# Nanobody substitutions against 6,7-dimethyl-8-ribityllumazine synthase

Target, from Verrucomicrobiota: MSSAQPIRPRMVGKATFSFALVASQYNQEYVQGLVTHAHQELNELEPGCTATLVWAPGAFEIPLLAKLVAEKKKYNAILALGVVLQGATAHADLIGRAVTDSLQRISLEYSVPVINEVLLLQNEDQARQRCLELELNRGIEAARAAVSSARTVREIVSKL

Starting nanobody: QVQLVESGGGSVQAGGSLRLSCVASGDISRIKTMGWFRQAPGKEREGVAALNTGDGSTYYADSVKGRFTVSLDNAKNTVYLQMNSLKPEDTALYYCAASRLRGIGGIYKQLFEYWGQGTQVTVSA

The predicted pose of the binder on its target:
């Protein structure tokens, strides 16, 4: 048999993005709003993307789960989503600072964007505004940051 | 779009069994989670069971663990809810739901994008 011409190797598939959402179970109504809006915006910006939602017991546990997610090296960005109402706990500021520091360390250790939207909010009016309503929605902002960061990382890495 | 059609509801005596079916059609290639919700009169719709379409992992509400089983037939694009040891408290309208979001650790109705019309389950004392 004459050999068929070799199939041109598939040099570049149209790679899609994969996102992970690590969300706190505290203040569920508001966190579910963040998740819903982030998921919808991710699909608008990257219609072929996939998304995985992981529930954390509370905001303080988000960094541990984000680390486990990052270790899988399957995700182009991780969205940390939570709501801490300052009137509900005396340690809200401490939680927010510990979470922020840990998430940044995870991002650098595993070379993956980690978008921090573990929100420290004064009251339920702010939570409704930031998590449920469209104009100032932090879930939408998280998705935009996640897509922008994932695209930038992929582009830079491909050109280094 | 995705269409979900439930069947298999009906009336049964307490202690009995029913199997619900939900056939999915349309643009289903991106569905990552399928699940069952129920709504009793005057109550909020609540999660019952869910299944990840990729790896088959399952989640159950505490109230149904050990009695209900969710399963998927990929060839028929059909998710089932086998309901055993039924109680009057299980009386509700049962909805099939689907999502493009793969969920781990919970069953939350706000995360489901597609819904069926519902099938009634009635359990007599």
């Amino acid at each position: 048999m004459s050999s068929a011409q070799p199939i041109r190797p598939r040099m570049v598939g149209k790679a899609t993005f994969s996102f992970a959402l690590v969300a706190s179970q505290y203040n569920q109504e508001y966190v579910q709003g963040l998740v819903t809006h982030a998921h919808q915006e991710l699909n608008e910006l990257e219609p072929g993307c996939t998304a995985t939602l992981v529930w954390a017991p509370g905001a303080f546990e988000i960094p541990l789960l984000a680390k486990l997610v990052a270790e899988k090296k399957k995700y182009n960005a991780i969205l940390a989503l939570g709501v801490v109402l300052q009137g509900a706990t005396a340690h809200a500021d401490l939680i927010g600072r510990a979470v922020t520091d840990s998430l940044q360390r995870i991002s650098l250790e595993y070379s993956v964007p980690v978008i921090n939207e573990v929100l420290l909010l004064q009251n339920e009016d702010q939570a409704r505004q930031r998590c449920l309503e469209l104009e100032l929605n932090r879930g939408i902002e998280a998705a935009r940051a996640a897509v922008s960061s994932a695209r930038t990382v992929r582009e830079i890495v491909s050109k280094l | 779009q995705v269409q979900l059609v439930e069947s298999g509801g009906g009336s049964v005596q307490a202690g009995g069994s029913l199997r619900l079916s939900c056939v999915a059609s349309g643009d289903i290639s991106r569905i990552k989670t399928m699940g069952w919700f129920r709504q009793a009169p005057g109550k909020e719709r609540e999660g019952v069971a869910a299944l990840n379409t990729g790896d088959g992992s399952t989640y159950y509400a505490d109230s149904v663990k050990g009695r209900f089983t969710v399963s998927l037939d990929n060839a028929k694009n059909t998710v089932y809810l086998q309901m055993n040891s039924l109680k009057p408290e299980d009386t509700a309208l049962y909805y099939c739901a689907a999502s493009r979001l793969r969920g781990i650790g919970g069953i939350y109705k706000q995360l489901f994008e597609y819904w069926g019309q519902g099938t009634q389950v009635t359990v007599s004392a």

The site comprised a target helix running through Gln28, Gln32 and Asn43, and the neighbouring strand from Thr50 to Trp55. The nanobody's CDR3 paired with that strand through backbone hydrogen bonds and reached across to the helix, while Arg30 in CDR1 bonded to the helix end and the following loop. Numbering is sequential along each chain, not an antibody scheme. All structures and binding effects here were computed and would need experimental confirmation.

## 1. Tyr108Ser + Gln110Met

This CDR3 pair left predicted binding about the same and was not kept. Tyr108 had hydrogen-bonded to target Gln28 and rested against target Gln32 and Trp55, whereas serine only bonded to that Gln32. Methionine traded the hydrogen bonds of Gln110 for packing. Neither original side chain seemed essential at this stage.

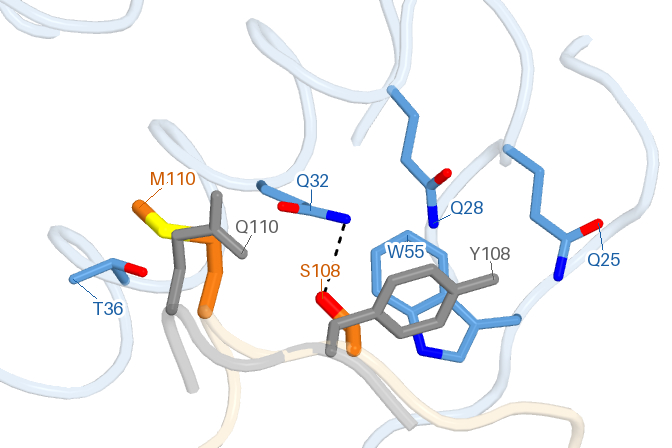
Tyr108Ser + Gln110Met near target Gln28, Gln32 and Trp55, with old side chains gray, new ones orange and target residues blue. Only one of the repeated predictions is pictured each time, with dashes for its possible hydrogen bonds; the text follows the consensus of the predictions, so the two can differ.

## 2. Tyr108His + Gln110Ser

Again predicted binding hardly moved, and the starting design stayed. Histidine, also a polar ring, preserved tyrosine's hydrogen bond to target Gln28 and its contact with Trp55. Ser110 lay against target Gln32 without bonding to it, at no evident cost.

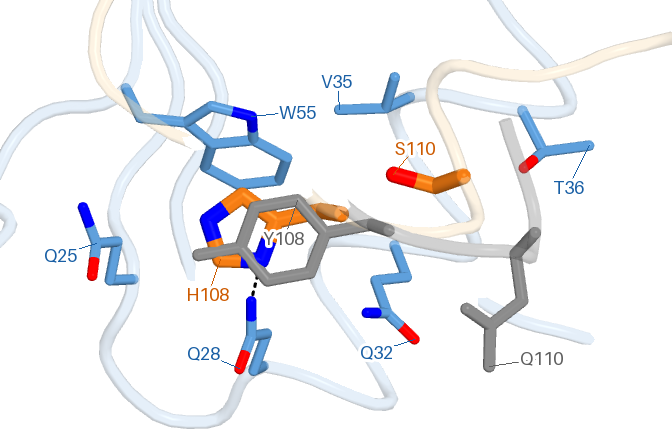
Tyr108His + Gln110Ser near target Gln28, Gln32 and Trp55.

## 3. Leu101Trp

Tryptophan at this CDR3 position was predicted to weaken binding. Leucine had nestled between helix and strand, against target His39, Ala51 and Leu53. The candidate could not be docked reliably, so the cause is uncertain, but the indole may have been too bulky.

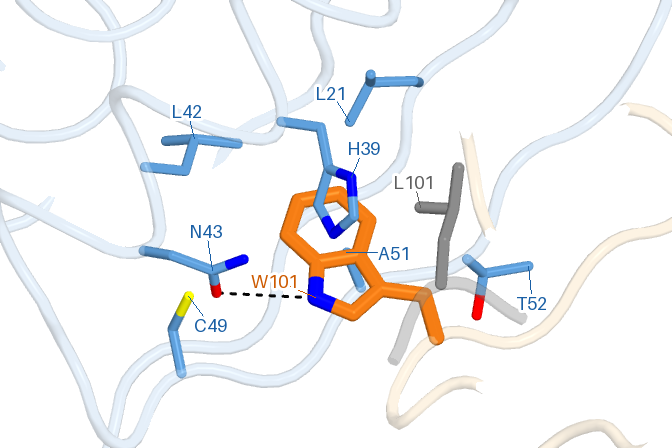
Leu101Trp near target His39, Asn43 and Ala51.

## 4. Lys32Gln + Lys109Pro

Together these were predicted to strengthen binding, giving a new best design so far. Lys32 in CDR1 had only grazed target Thr50, and neither its replacement nor either residue at CDR3 position 109 held a steady target contact. Binder Leu111 even lost touch with target Leu53. The contacts did not explain the gain, though reduced positive charge or a stiffer loop might have contributed.

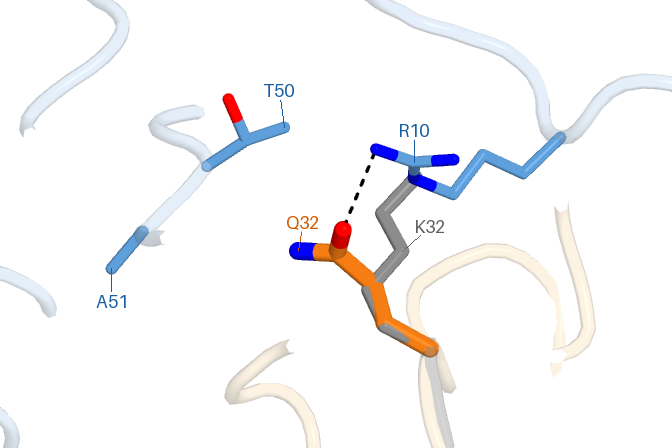
Lys32Gln near target Arg10, Thr50 and Ala51, with the old binder superposed on the new pose.

## 5. Arg102Tyr + Gln110Gly

Predicted binding weakened with this pair, which was dropped. Tyrosine retained arginine's backbone pairing with target Ala51 and Leu53 and leaned on Thr52, while binder Ile104 lost its contact with that threonine. Gly110 exchanged packing against target Gln32 for a backbone hydrogen bond to Thr36. With other contacts also gained, the structure gave no clear reason for the decline.

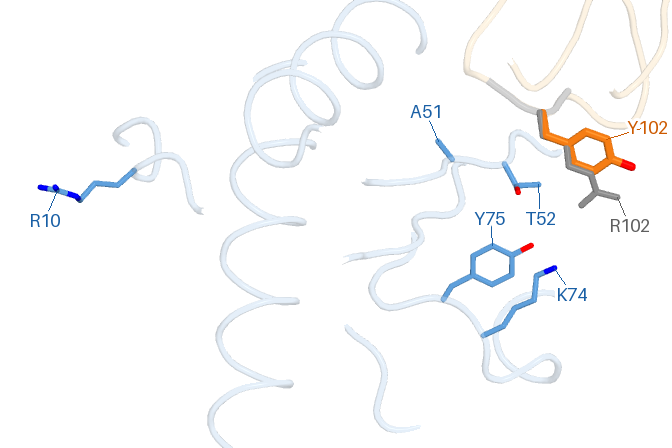
Arg102Tyr near target Ala51, Thr52 and Lys74.

## 6. Leu101Gln

This single substitution was predicted to weaken binding greatly. Leucine's fit against target His39, Ala51 and Leu53 gave way to a complex with no dependable model. Glutamine is of similar size, so placing a polar amide in a largely nonpolar recess was the likely problem.

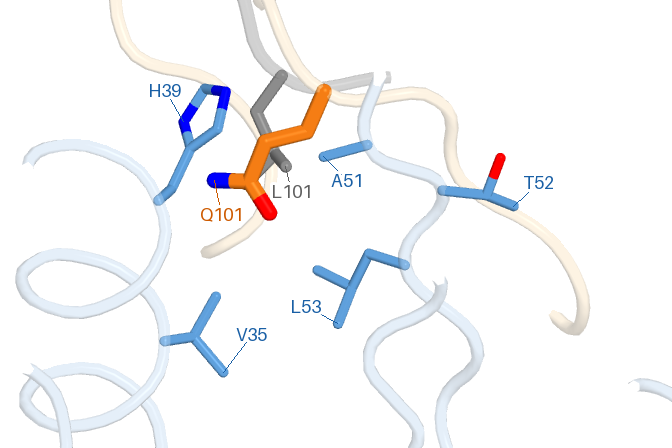
Leu101Gln near target His39, Ala51 and Leu53.

## 7. Leu101Tyr + Gln110His

A large predicted weakening followed here too. No trustworthy pose emerged to show what replaced the packing of Leu101 in its recess or of Gln110 against target Gln32. Tyrosine's bulk was a plausible cause, given the tryptophan result, but His110 could not be excluded.

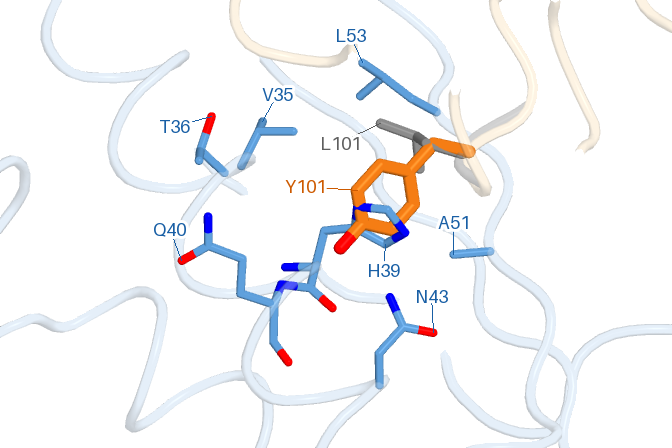
Leu101Tyr near target His39, Ala51 and Leu53, with the variant superposed on the earlier design's pose.

## 8. Arg30Gly + Leu111Phe

This candidate was predicted to bind far more weakly than the best design so far. Glycine gave up arginine's hydrogen bonds to target Asn43 and the Pro47 backbone. Where Leu111 had touched target Val35, phenylalanine also reached Gln32, Leu53 and Trp55, and the pose shifted. Either the lost CDR1 anchor or the larger ring could have been responsible.

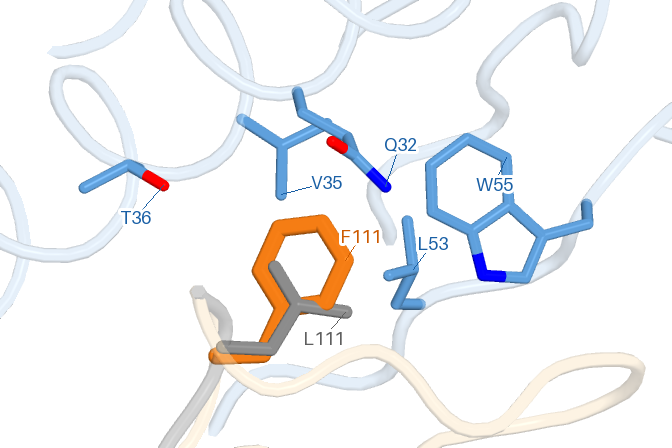
Leu111Phe near target Gln32, Val35, Leu53 and Trp55.

## 9. Gln110Gly + Leu111Asp

These neighbouring substitutions were predicted to strengthen binding greatly, and both were carried forward. Instead of merely resting against target Gln32, position 110 now bonded to it and to Thr36 through its backbone. Asp111 left leucine's contact with target Val35, hydrogen-bonded to target Gln32 and Trp55, and lay against Leu53 and Trp55. A carboxylate suits the NH donors of glutamine and tryptophan, and glycine may have let the loop approach closely.

Elsewhere, binder Gln32 bonded to the target Ala51 backbone and binder Gly105 to target Gln25, although Tyr108 lost its bond to target Gln28. Gly110 had also appeared in the weaker candidate 5, so aspartate, or the combination, probably mattered.

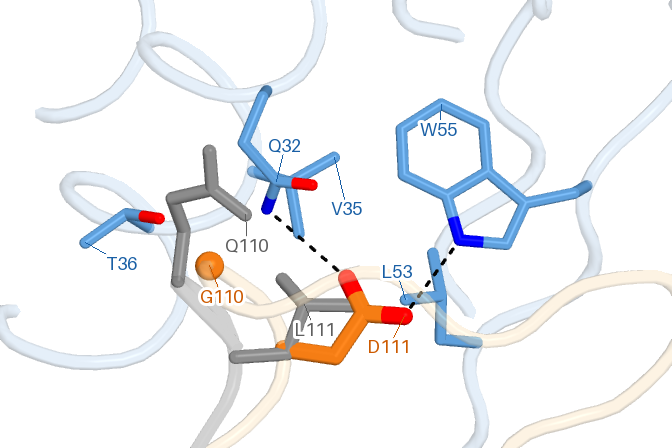
Gln110Gly + Leu111Asp near target Gln32, Thr36 and Trp55.

## 10. Ile104Val + Gly110Ala

Small as they were, these changes were predicted to weaken binding sharply. Valine still touched target Val54 and paired with Leu53, but lacked isoleucine's backbone bond to Trp55. Alanine pressed against target Gln32 and lost glycine's backbone bonds to the helix. The bonds from binder Gln32 and Gly105 also disappeared, suggesting a broad loosening that could not be assigned to either substitution.

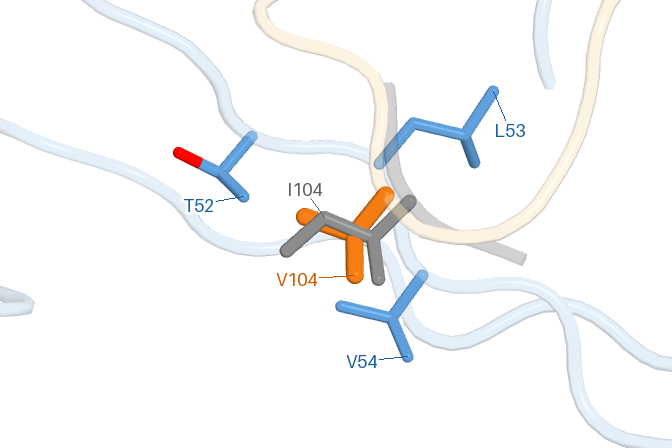
Ile104Val near target Thr52, Leu53 and Val54.

## 11. Gly103Ile

Isoleucine at this CDR3 position was predicted to strengthen binding and joined the best design so far. Glycine had just brushed target Leu53, and isoleucine made only glancing contact with Leu53 and Trp55, while binder Tyr108 newly reached target Gln25. Direct packing explained little. A β-branched residue may have steadied the extended backbone that paired with the target strand.

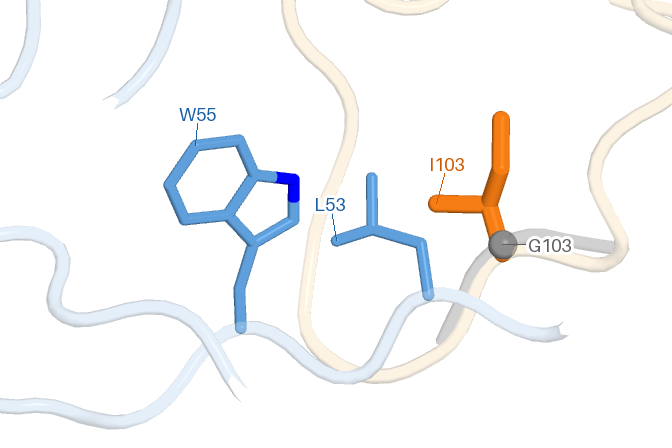
Gly103Ile near target Leu53 and Trp55.

## 12. Gln32Glu + Gly110Arg

The two charged replacements were predicted to weaken binding and were set aside. Binder Gln32 had bonded to the target Ala51 backbone, whereas glutamate, which lacks the amide donor, scarcely reached Thr50. Arg110 lay against target Gln32 without glycine's backbone bonds. Either loss could have accounted for the result.

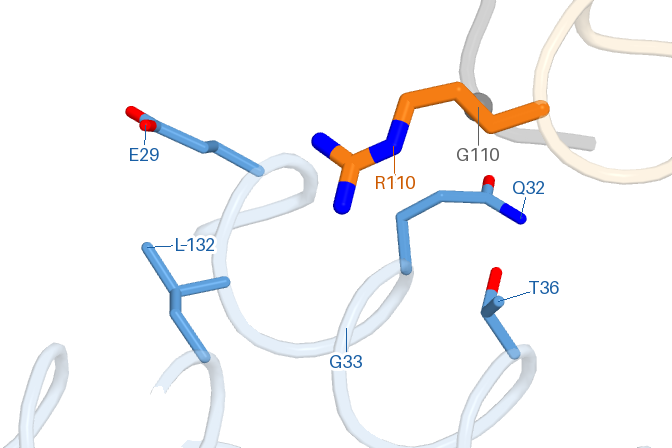
Gly110Arg near target Glu29, Gln32 and Thr36.

## 13. Ile104Leu + Tyr108Thr

Weaker binding was predicted for this pair. Leucine preserved isoleucine's strand pairing and its contact with target Val54. Threonine bonded to target Gln32 but surrendered the ring's packing against Gln25, Gln28 and Trp55, and binder Gly110 lost its bond to target Thr36. The visible losses pointed toward position 108, without isolating it.

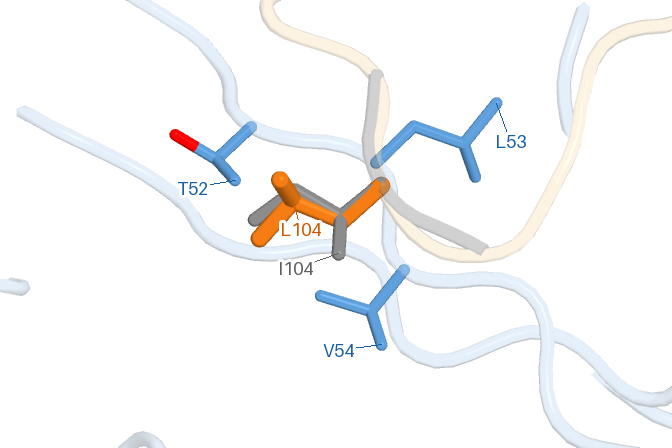
Ile104Leu near target Thr52, Leu53 and Val54.

## 14. Arg102His + Tyr108Pro

This combination was likewise predicted to weaken binding. Histidine kept the strand pairing and removed arginine's positive charge from beside target Lys74, with no net benefit. Of tyrosine's partners on the target, proline retained only Trp55, and the bond from binder Gly110 to target Thr36 was again lost. Tyr108 may by now have been helping to seat the loop.

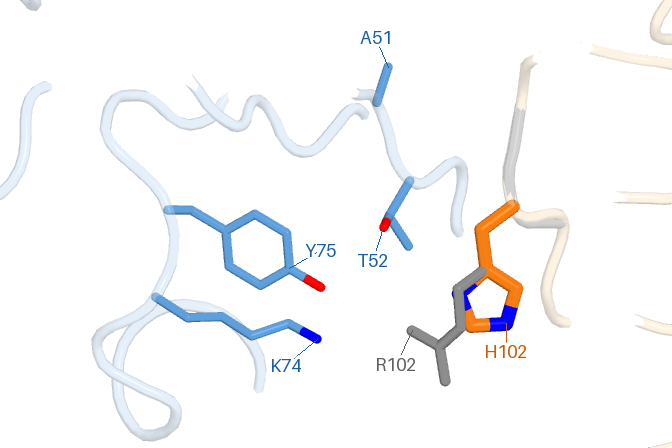
Arg102His near target Ala51, Thr52 and Lys74.

## 15. Leu101Asp + Asp111Leu

Exchanging these residues was predicted to weaken binding severely, and no credible pose remained. The exchange put a charge where leucine had filled the recess and removed the carboxylate that had bonded to target Gln32 and Trp55. Both changes were plausibly harmful.

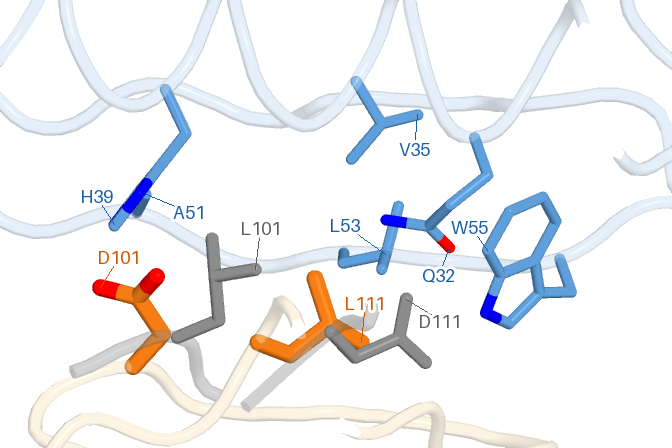
Leu101Asp + Asp111Leu near target Gln32, His39, Leu53 and Trp55.

## The final design and what the target favors

Candidate 11 was the best overall, carrying Lys32Gln + Gly103Ile + Lys109Pro + Gln110Gly + Leu111Asp. Its interface was confidently modelled, and it was predicted to bind far more strongly than the starting nanobody.

Final sequence: QVQLVESGGGSVQAGGSLRLSCVASGDISRIQTMGWFRQAPGKEREGVAALNTGDGSTYYADSVKGRFTVSLDNAKNTVYLQMNSLKPEDTALYYCAASRLRIIGGIYPGDFEYWGQGTQVTVSA

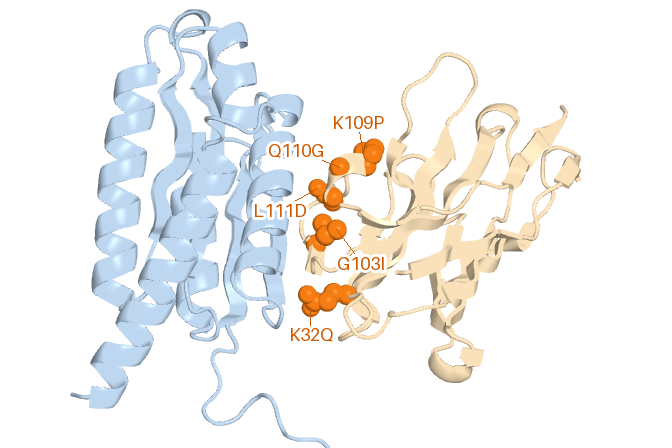
The final complex, with the target pale blue, the binder pale orange and side chains that differ from the start as orange spheres.

The predictions favor a CDR3 whose backbone pairs with target Ala51, Leu53 and Trp55 through binder Arg102 and Ile104, with isoleucine rather than glycine between them. Binder position 101 favors leucine, a medium-sized nonpolar side chain, against target His39, Ala51 and Leu53. Every candidate with an aromatic, polar or charged replacement there fared worse.

Across the helix, the favored arrangement is Gly110, bonding through its backbone to target Gln32 and Thr36, with Asp111 accepting hydrogen bonds from target Gln32 and Trp55. Once that pair is present, the predictions argue for keeping the Tyr108 ring and avoiding a side chain at 110. In CDR1 they favor the hydrogen-bond donors Arg30, facing target Asn43 and the adjoining loop, and Gln32, facing the target Ala51 backbone. Only the preferences at 101 and 103 rest on single substitutions, and the others are inferred from pairs.